# Design review: a nanobody against ribosomal RNA large subunit methyltransferase E

The starting design was a 122-residue nanobody, modelled with its CDR2 and neighbouring framework against a helix of ribosomal RNA large subunit methyltransferase E and its CDR3 along the adjoining loop. All structures and binding effects described here were computed, and none was measured.

Target sequence: MPYKPRDYYAKKAKQEKYPARSVYKIKEADQKYRLLRRGQKVLDLGAAPGSWSKYALEKVGKNGLVVGVDLSPVKISAPNFVFLQQDIFELNPEELCEKASVSAFDAVLSDMAPKTTGDRSGDHFRSVHLAKRALEIAEKVLKPSGVFFVKVFEGEAFPGFVDEVKKRIGPVKRFRPKSTRSESREIFVLARKEK

Starting nanobody: QVQLQESGGGLVQAGGSLRLSCAVSGSTSSINILGWYRQAPGKQREFVASIINGVSINYRDSVKGRFTISRDNAKNTVYLQMNSLKPEDTAVYYCNAGPVYYPPGSPNTLYWGQGTQVTVSS

Co-folded model of the target and the binder:
């Protein structure tokens, strides 16, 4: 009997007290690729509503740091959480590091996506704009051996984006979480910075 | 409310050039991305190019190297310089504007112009 619980992960997120189901995407990736560990400094681009930041805080522990950036506020109260309410396209990476009292990050994460409009080509290219901006920030702030993990919608510009990540960060892995809805074209790109 | 008005279309021989303009007016504070789409008869509308803040630019592969998108912030106008035109570039070209992403709960509003015809003769 095929059962397709469309909201299965949404219900699970509520039961486990995460703001949104998107947390299981980072959780699956972290379990598979060990993105996050104790003591790390993590940048969460497009942090609202806070599921990835909350997960990252659990993983890095009290001696780590999570910095979240979004246009929308995040409801997280923790001494090692820093939130900047700013437009990602206007963000100054040097100013970000100063405000967070860090010189660099161990991980740069982005779950940014446009609201879908039904125009698959347009939504793809909007998603590529977000992913390219995340890459630009990551290149400036990521430590050697640091991890870059970014959502993007598959489409025409995806291979070119992967090539840019390879060139500017390092070897790429592609990841599609089990928690991703079957109709979604989202995919994640993971790379560790060489040198 | 945002209004978009395209101009610069016309008839041109293959290999020729055209420059499209799109004037943006109205309440533009929430507009991050400006772009061009095109629709040939009997086909779905397709992405051509987009620009954010003059620095983040995307092109569809079939127009890379031939088309250039640019923005004049003082005139609130976006341009599409189309060089080395081919008959397959024949379409109605639409200007498009909106935010690239929204705060939660915001309406997902994209604005479209009326379109300008580009015809490339062989």

Numbering is sequential along each chain, without an antibody scheme. The binder's S50, S56 and N58 all hydrogen-bonded to target H129, while its F47 and I52 packed against target F125 and F89, respectively. Each design was compared with the parent sequence, meaning the best one up to that point.

## 1. N58→T

In CDR2, N58 hydrogen-bonded to target H129, K132 and the F125 backbone. Introducing threonine brought a decline in predicted binding. T58 kept its packing and the H129 bond but lost the other two bonds, probably because its shorter side chain could not span all three partners.

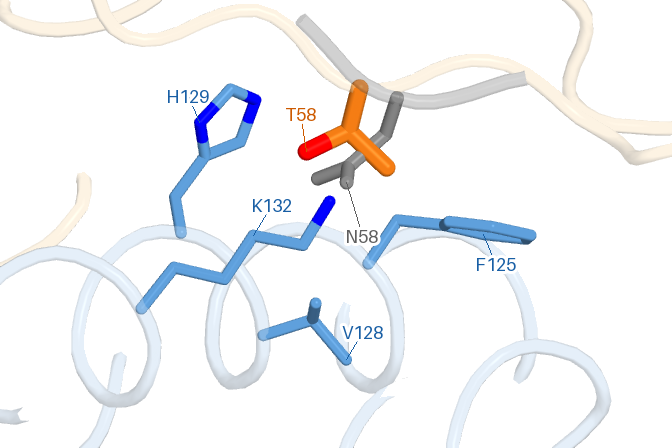
N58→T beside target F125, V128, H129 and K132, with the old side chain gray, the new one orange and the target blue. The close-ups each come from a single predicted structure, whose polar contacts are dashed; the description keeps to bonds found in a majority of the models.

## 2. N108→T

N108, in CDR3, packed against target K115 and hydrogen-bonded to the T116 backbone. Here threonine lowered predicted binding. Only the packing survived, so the likely cost was a bond lost with nothing to replace it.

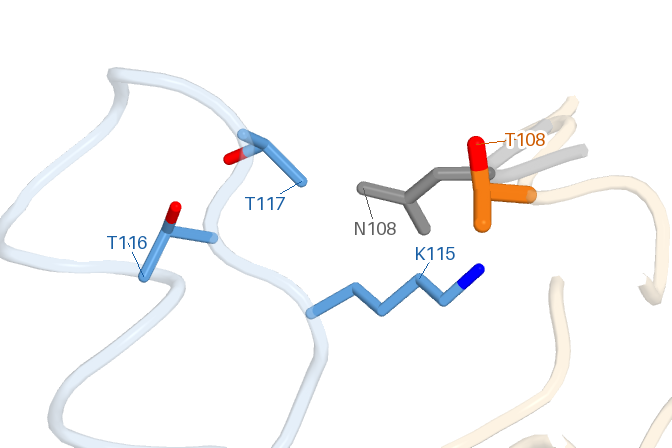
N108→T with target K115, T116 and T117.

## 3. I57→Q

I57, in CDR2, only grazed target H129 and K132. In the model, glutamine appeared to compromise binding severely. Q57 still brushed K132, and so small a contact change did not explain the drop.

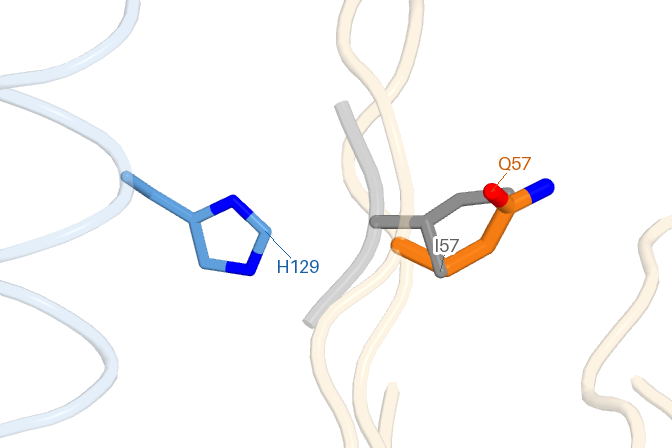
I57→Q near target H129.

## 4. S56→T and Y101→N

S56 in CDR2 hydrogen-bonded to target H129, and Y101 in CDR3 lay against target L130. Introducing both mutations left predicted binding about level, and the parent was retained. The pose was different, however: T56 bonded to the target's K62 backbone and packed against its N80, while N101 skimmed its F83. The result therefore said little about tolerance at the original site.

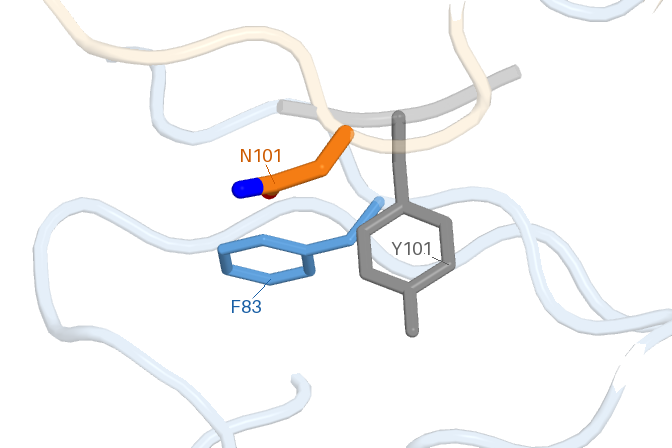
Y101→N near target F83, with the old binder laid onto the new pose.

## 5. Y102→H and P107→L

Both CDR3 residues met target K115, Y102 firmly and P107 faintly. Here the pair lowered predicted binding. H102 still packed there, but L107 had no stable contact, and binder N108 lost its packing against K115. Removing proline may have loosened the loop, though neither mutation was isolated.

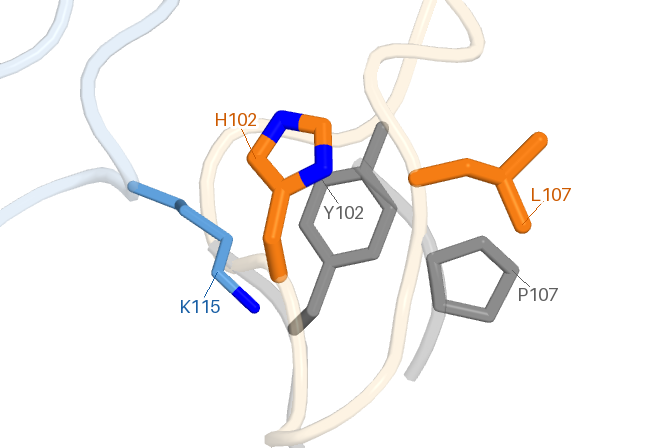
Y102→H and P107→L beside target K115.

## 6. Y102→W

This design enlarged the ring resting on target K115. In the model, tryptophan appeared neutral, and the parent stayed. W102 reached target P114 as well, suggesting that extra packing from this position was worth little.

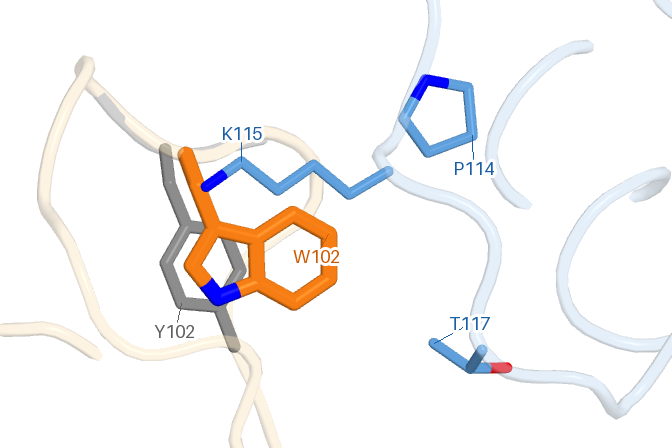
Y102→W with target P114, K115 and T117.

## 7. N32→K

N32, in CDR1, made only glancing contact with target D87. Introducing lysine improved predicted binding, and this design became the parent sequence. K32 formed salt bridges with target D87 and E90, while binder V55 gained packing against target F89 and R133. A long, positive side chain probably suited the two neighbouring carboxylates.

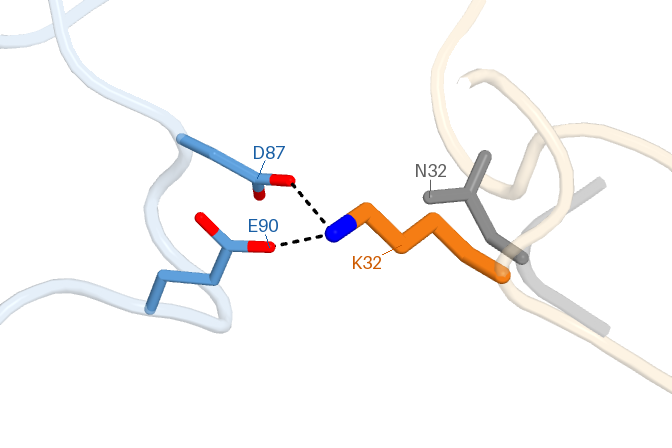
N32→K with target D87 and E90.

## 8. S50→D and P103→L

S50 in CDR2 hydrogen-bonded to target H129, and P103 in CDR3 brushed target D70, L71 and S72. Here the two mutations lowered predicted binding. L103 packed against target L71, but the pose shifted, D50 lacked the H129 bond and binder K32 lost both salt bridges. New framework contacts with target T117 and D119 apparently did not compensate.

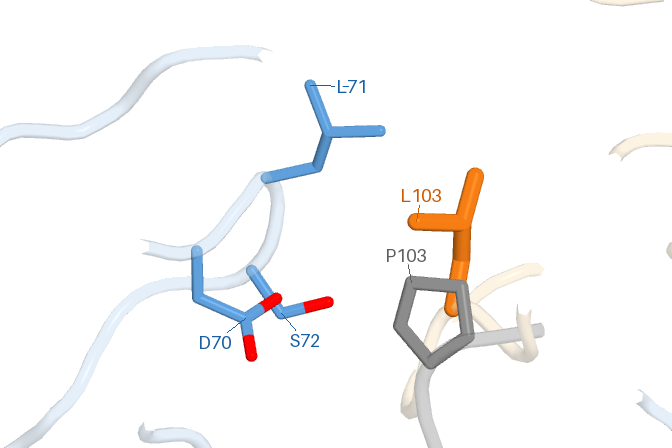
P103→L with target D70, L71 and S72.

## 9. S106→A

In CDR3, S106 hydrogen-bonded to target K115 through its own backbone. Alanine appeared neutral in the model and was not adopted. A106 kept only a faint contact with K115, suggesting that the bond contributed little.

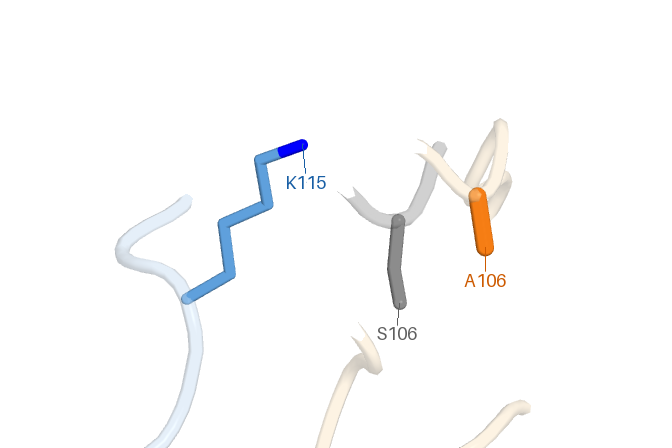
S106→A beside target K115.

## 10. K32→V

K32 bridged target D87 and E90. Introducing valine brought a decline in predicted binding. V32 merely grazed target F89, and binder V55 lost its packing. A short, uncharged side chain could not pair with the acids, supporting the electrostatic explanation for lysine.

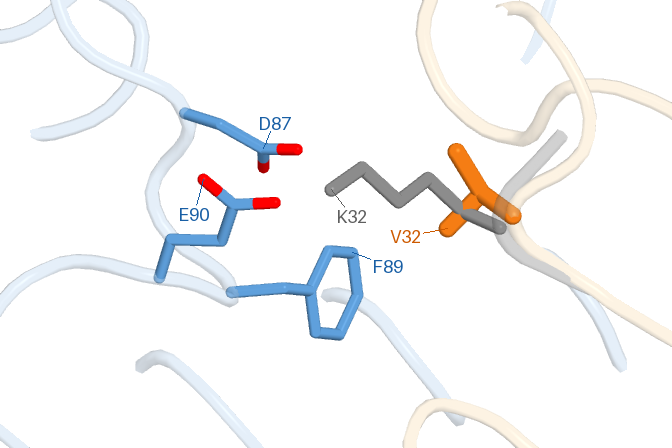
K32→V with target D87, F89 and E90.

## 11. K32→H and N58→K

This design changed both the lysine bridging target D87 and E90 and the asparagine bonded to target F125, H129 and K132. Here predicted binding fell sharply. No reliable pose emerged, so contacts could not be assigned. Histidine is short and mostly uncharged, and K58 might have been repelled by target K132, but the two effects could not be separated.

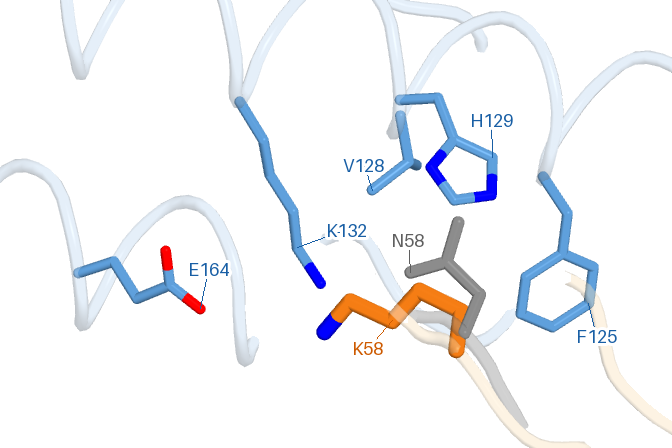
N58→K laid onto the earlier design's pose, with target F125, V128, H129, K132 and E164.

## 12. I33→T and N58→F

I33 in CDR1 packed against target R126 and H129, and N58 held its three hydrogen bonds. In the model, the pair appeared to compromise binding badly. T33 scarcely reached R126, F58 packed against target F125, V128 and A157 without hydrogen bonding, and binder K32 lost its salt bridges. The new hydrophobic contacts were probably a poor exchange for these interactions.

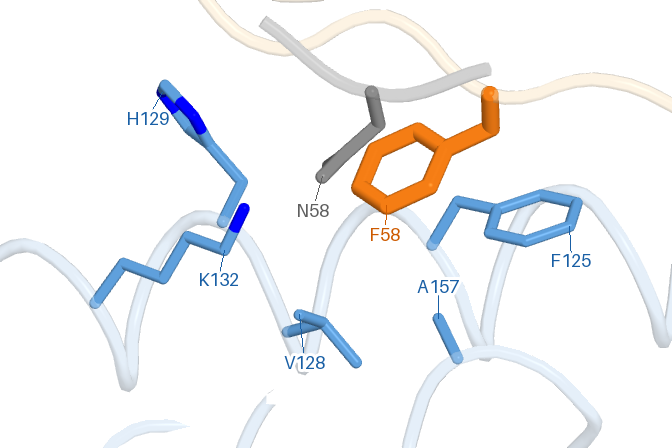
N58→F with target F125, V128, H129, K132 and A157.

## 13. Y102→Q

Y102 still rested against target K115. Introducing glutamine improved predicted binding, and the mutation joined K32 in the parent sequence. Q102 had no persistent target contact, so its own contacts did not explain the gain, although the ring was evidently dispensable.

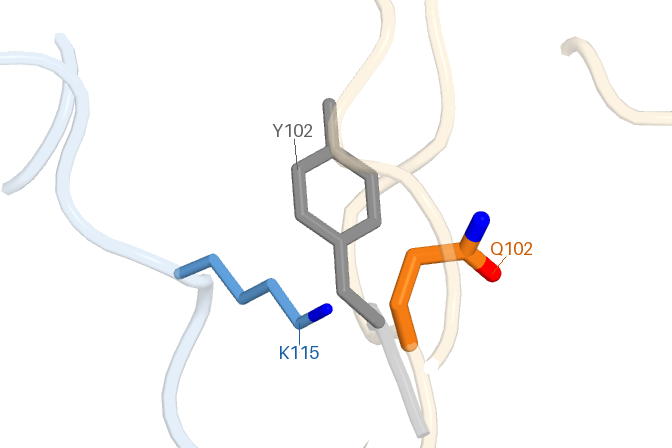
Y102→Q near target K115.

## 14. V100→F and P103→T

In CDR3, V100 nestled against target F89, R126 and L130, while P103 now packed against target L71. Here the mutations greatly lowered predicted binding. F100 reached target P114 but left L130, T103 only brushed L71, and binder K32 lost target E90, although binder R60 gained a salt bridge to target E156. Either the added bulk or the lost proline could have unsettled the fit.

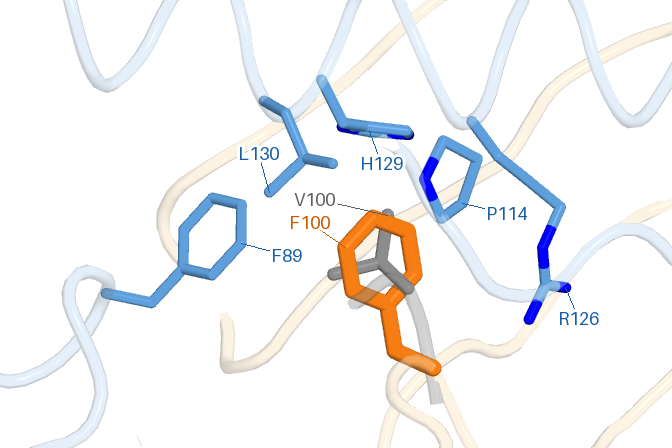
V100→F with target F89, P114, R126, H129 and L130.

## 15. I52→F

I52, in CDR2, lay against target F89 and H129. In the model, phenylalanine appeared to compromise binding. F52 kept both contacts and the framework gained others, but binder I33 and S50 lost their hold on target H129. The larger ring probably displaced its neighbours from the histidine.

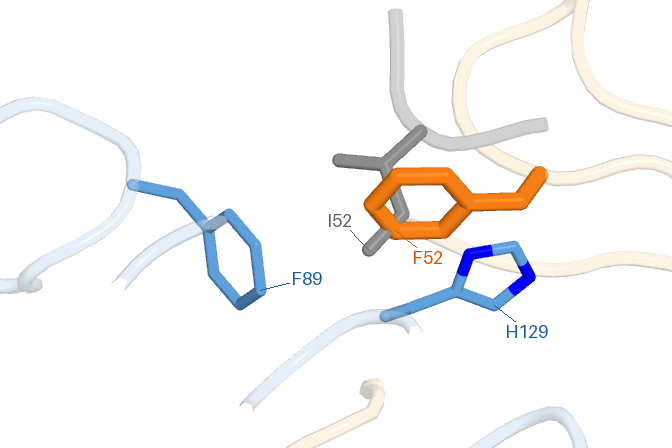
I52→F with target F89 and H129.

## 16. P104→L

P104, in CDR3, had no lasting contact with the target. Introducing leucine produced no real shift in predicted binding, and the parent stood. L104 packed against target A48, P49 and S72, with a backbone bond to S72. However, binder V100 lost target R126, and binder Y101 traded target D70 for L71 and D87, so gains and losses may have cancelled.

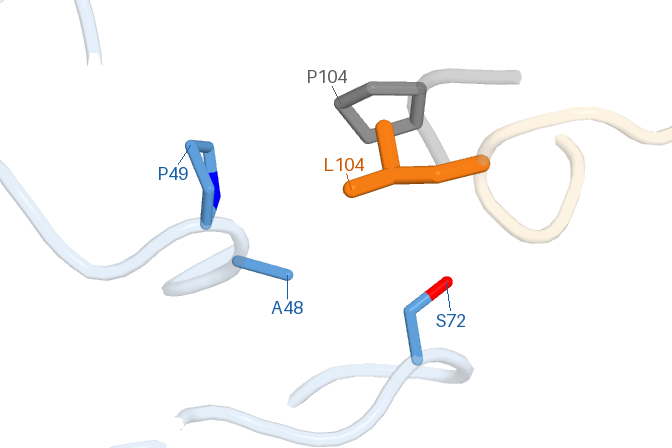
P104→L with target A48, P49 and S72.

## 17. V55→S and N108→W

V55 in CDR2 packed against target F89 and R133, and N108 now packed against target K115 and bonded to its backbone. Here the pair raised predicted binding, and both were carried forward. S55 made no stable contact and binder S106 lost its backbone bond, but W108 spread across target P114, K115 and R126. A broad indole against proline and two long basic side chains plausibly outweighed the losses, though neither mutation was tested alone.

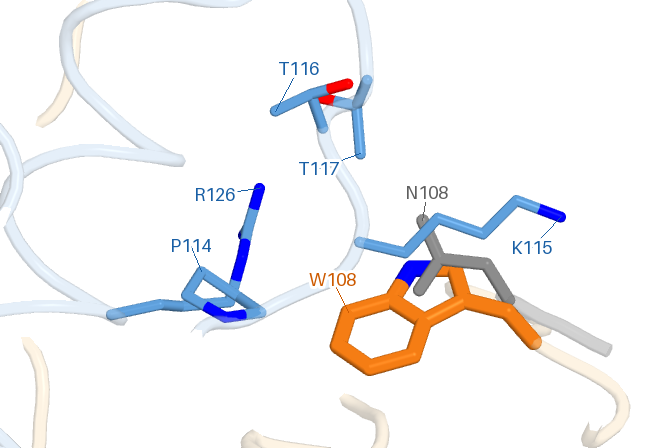
N108→W with target P114, K115, T116, T117 and R126.

## 18. Q102→K

Q102 now lightly touched target L71. Lysine appeared neutral in the model, so glutamine stayed. K102 only grazed target S72 and formed no salt bridge, which may be why its charge added nothing. Binder Y101 and P103 also lost packing against target D70 and S72, respectively.

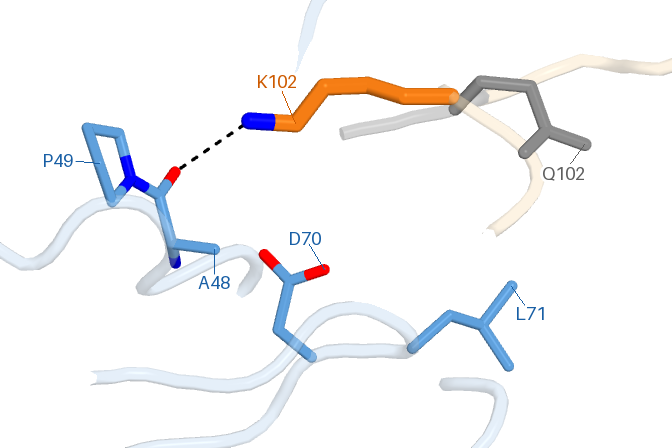
Q102→K with target A48, P49, D70 and L71.

## The resulting nanobody

Design 17 was the best overall, carrying N32→K, V55→S, Y102→Q and N108→W. Its predicted binding was far better than that of the starting design, and its interface was modelled with confidence.

Final sequence: QVQLQESGGGLVQAGGSLRLSCAVSGSTSSIKILGWYRQAPGKQREFVASIINGSSINYRDSVKGRFTISRDNAKNTVYLQMNSLKPEDTAVYYCNAGPVYQPPGSPWTLYWGQGTQVTVSS

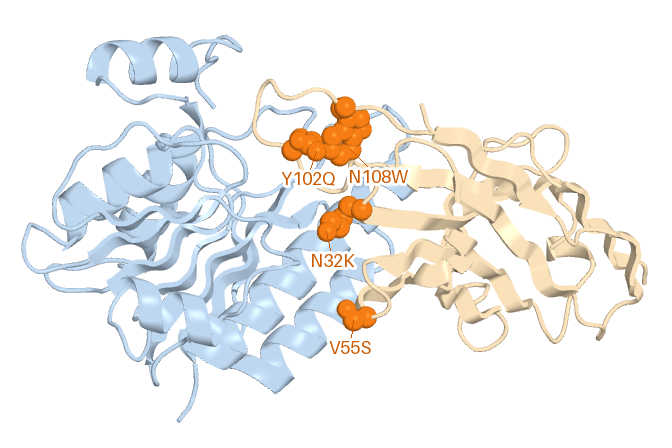
The final complex, with the target pale blue, the binder pale orange and side chains that differ from the start as orange spheres.

## What this target wants

The predictions favored a polar network around target H129, supplied by binder S50, S56 and especially N58, whose amide also reached target K132 and the F125 backbone. They also favored a long, positive side chain at binder position 32, facing target D87 and E90.

Around these anchors, the preferred models used aliphatic binder residues: I33 against target H129, and I52 and V100 against target F89. Binder F47 covered target F125, and binder Y101 and P103 met the target's D70–S72 stretch. Tryptophan at binder position 108, accompanied by S55, covered target P114, K115 and R126. At binder position 102, glutamine was favored over tyrosine, and lysine did about as well.

The predictions argued against replacing the binder's N58 or K32, putting phenylalanine at 52 or threonine at 108, and changing I57 to glutamine despite its slight contacts. Added contacts were no guarantee of better predicted binding, particularly when the H129 network or the salt bridges gave way.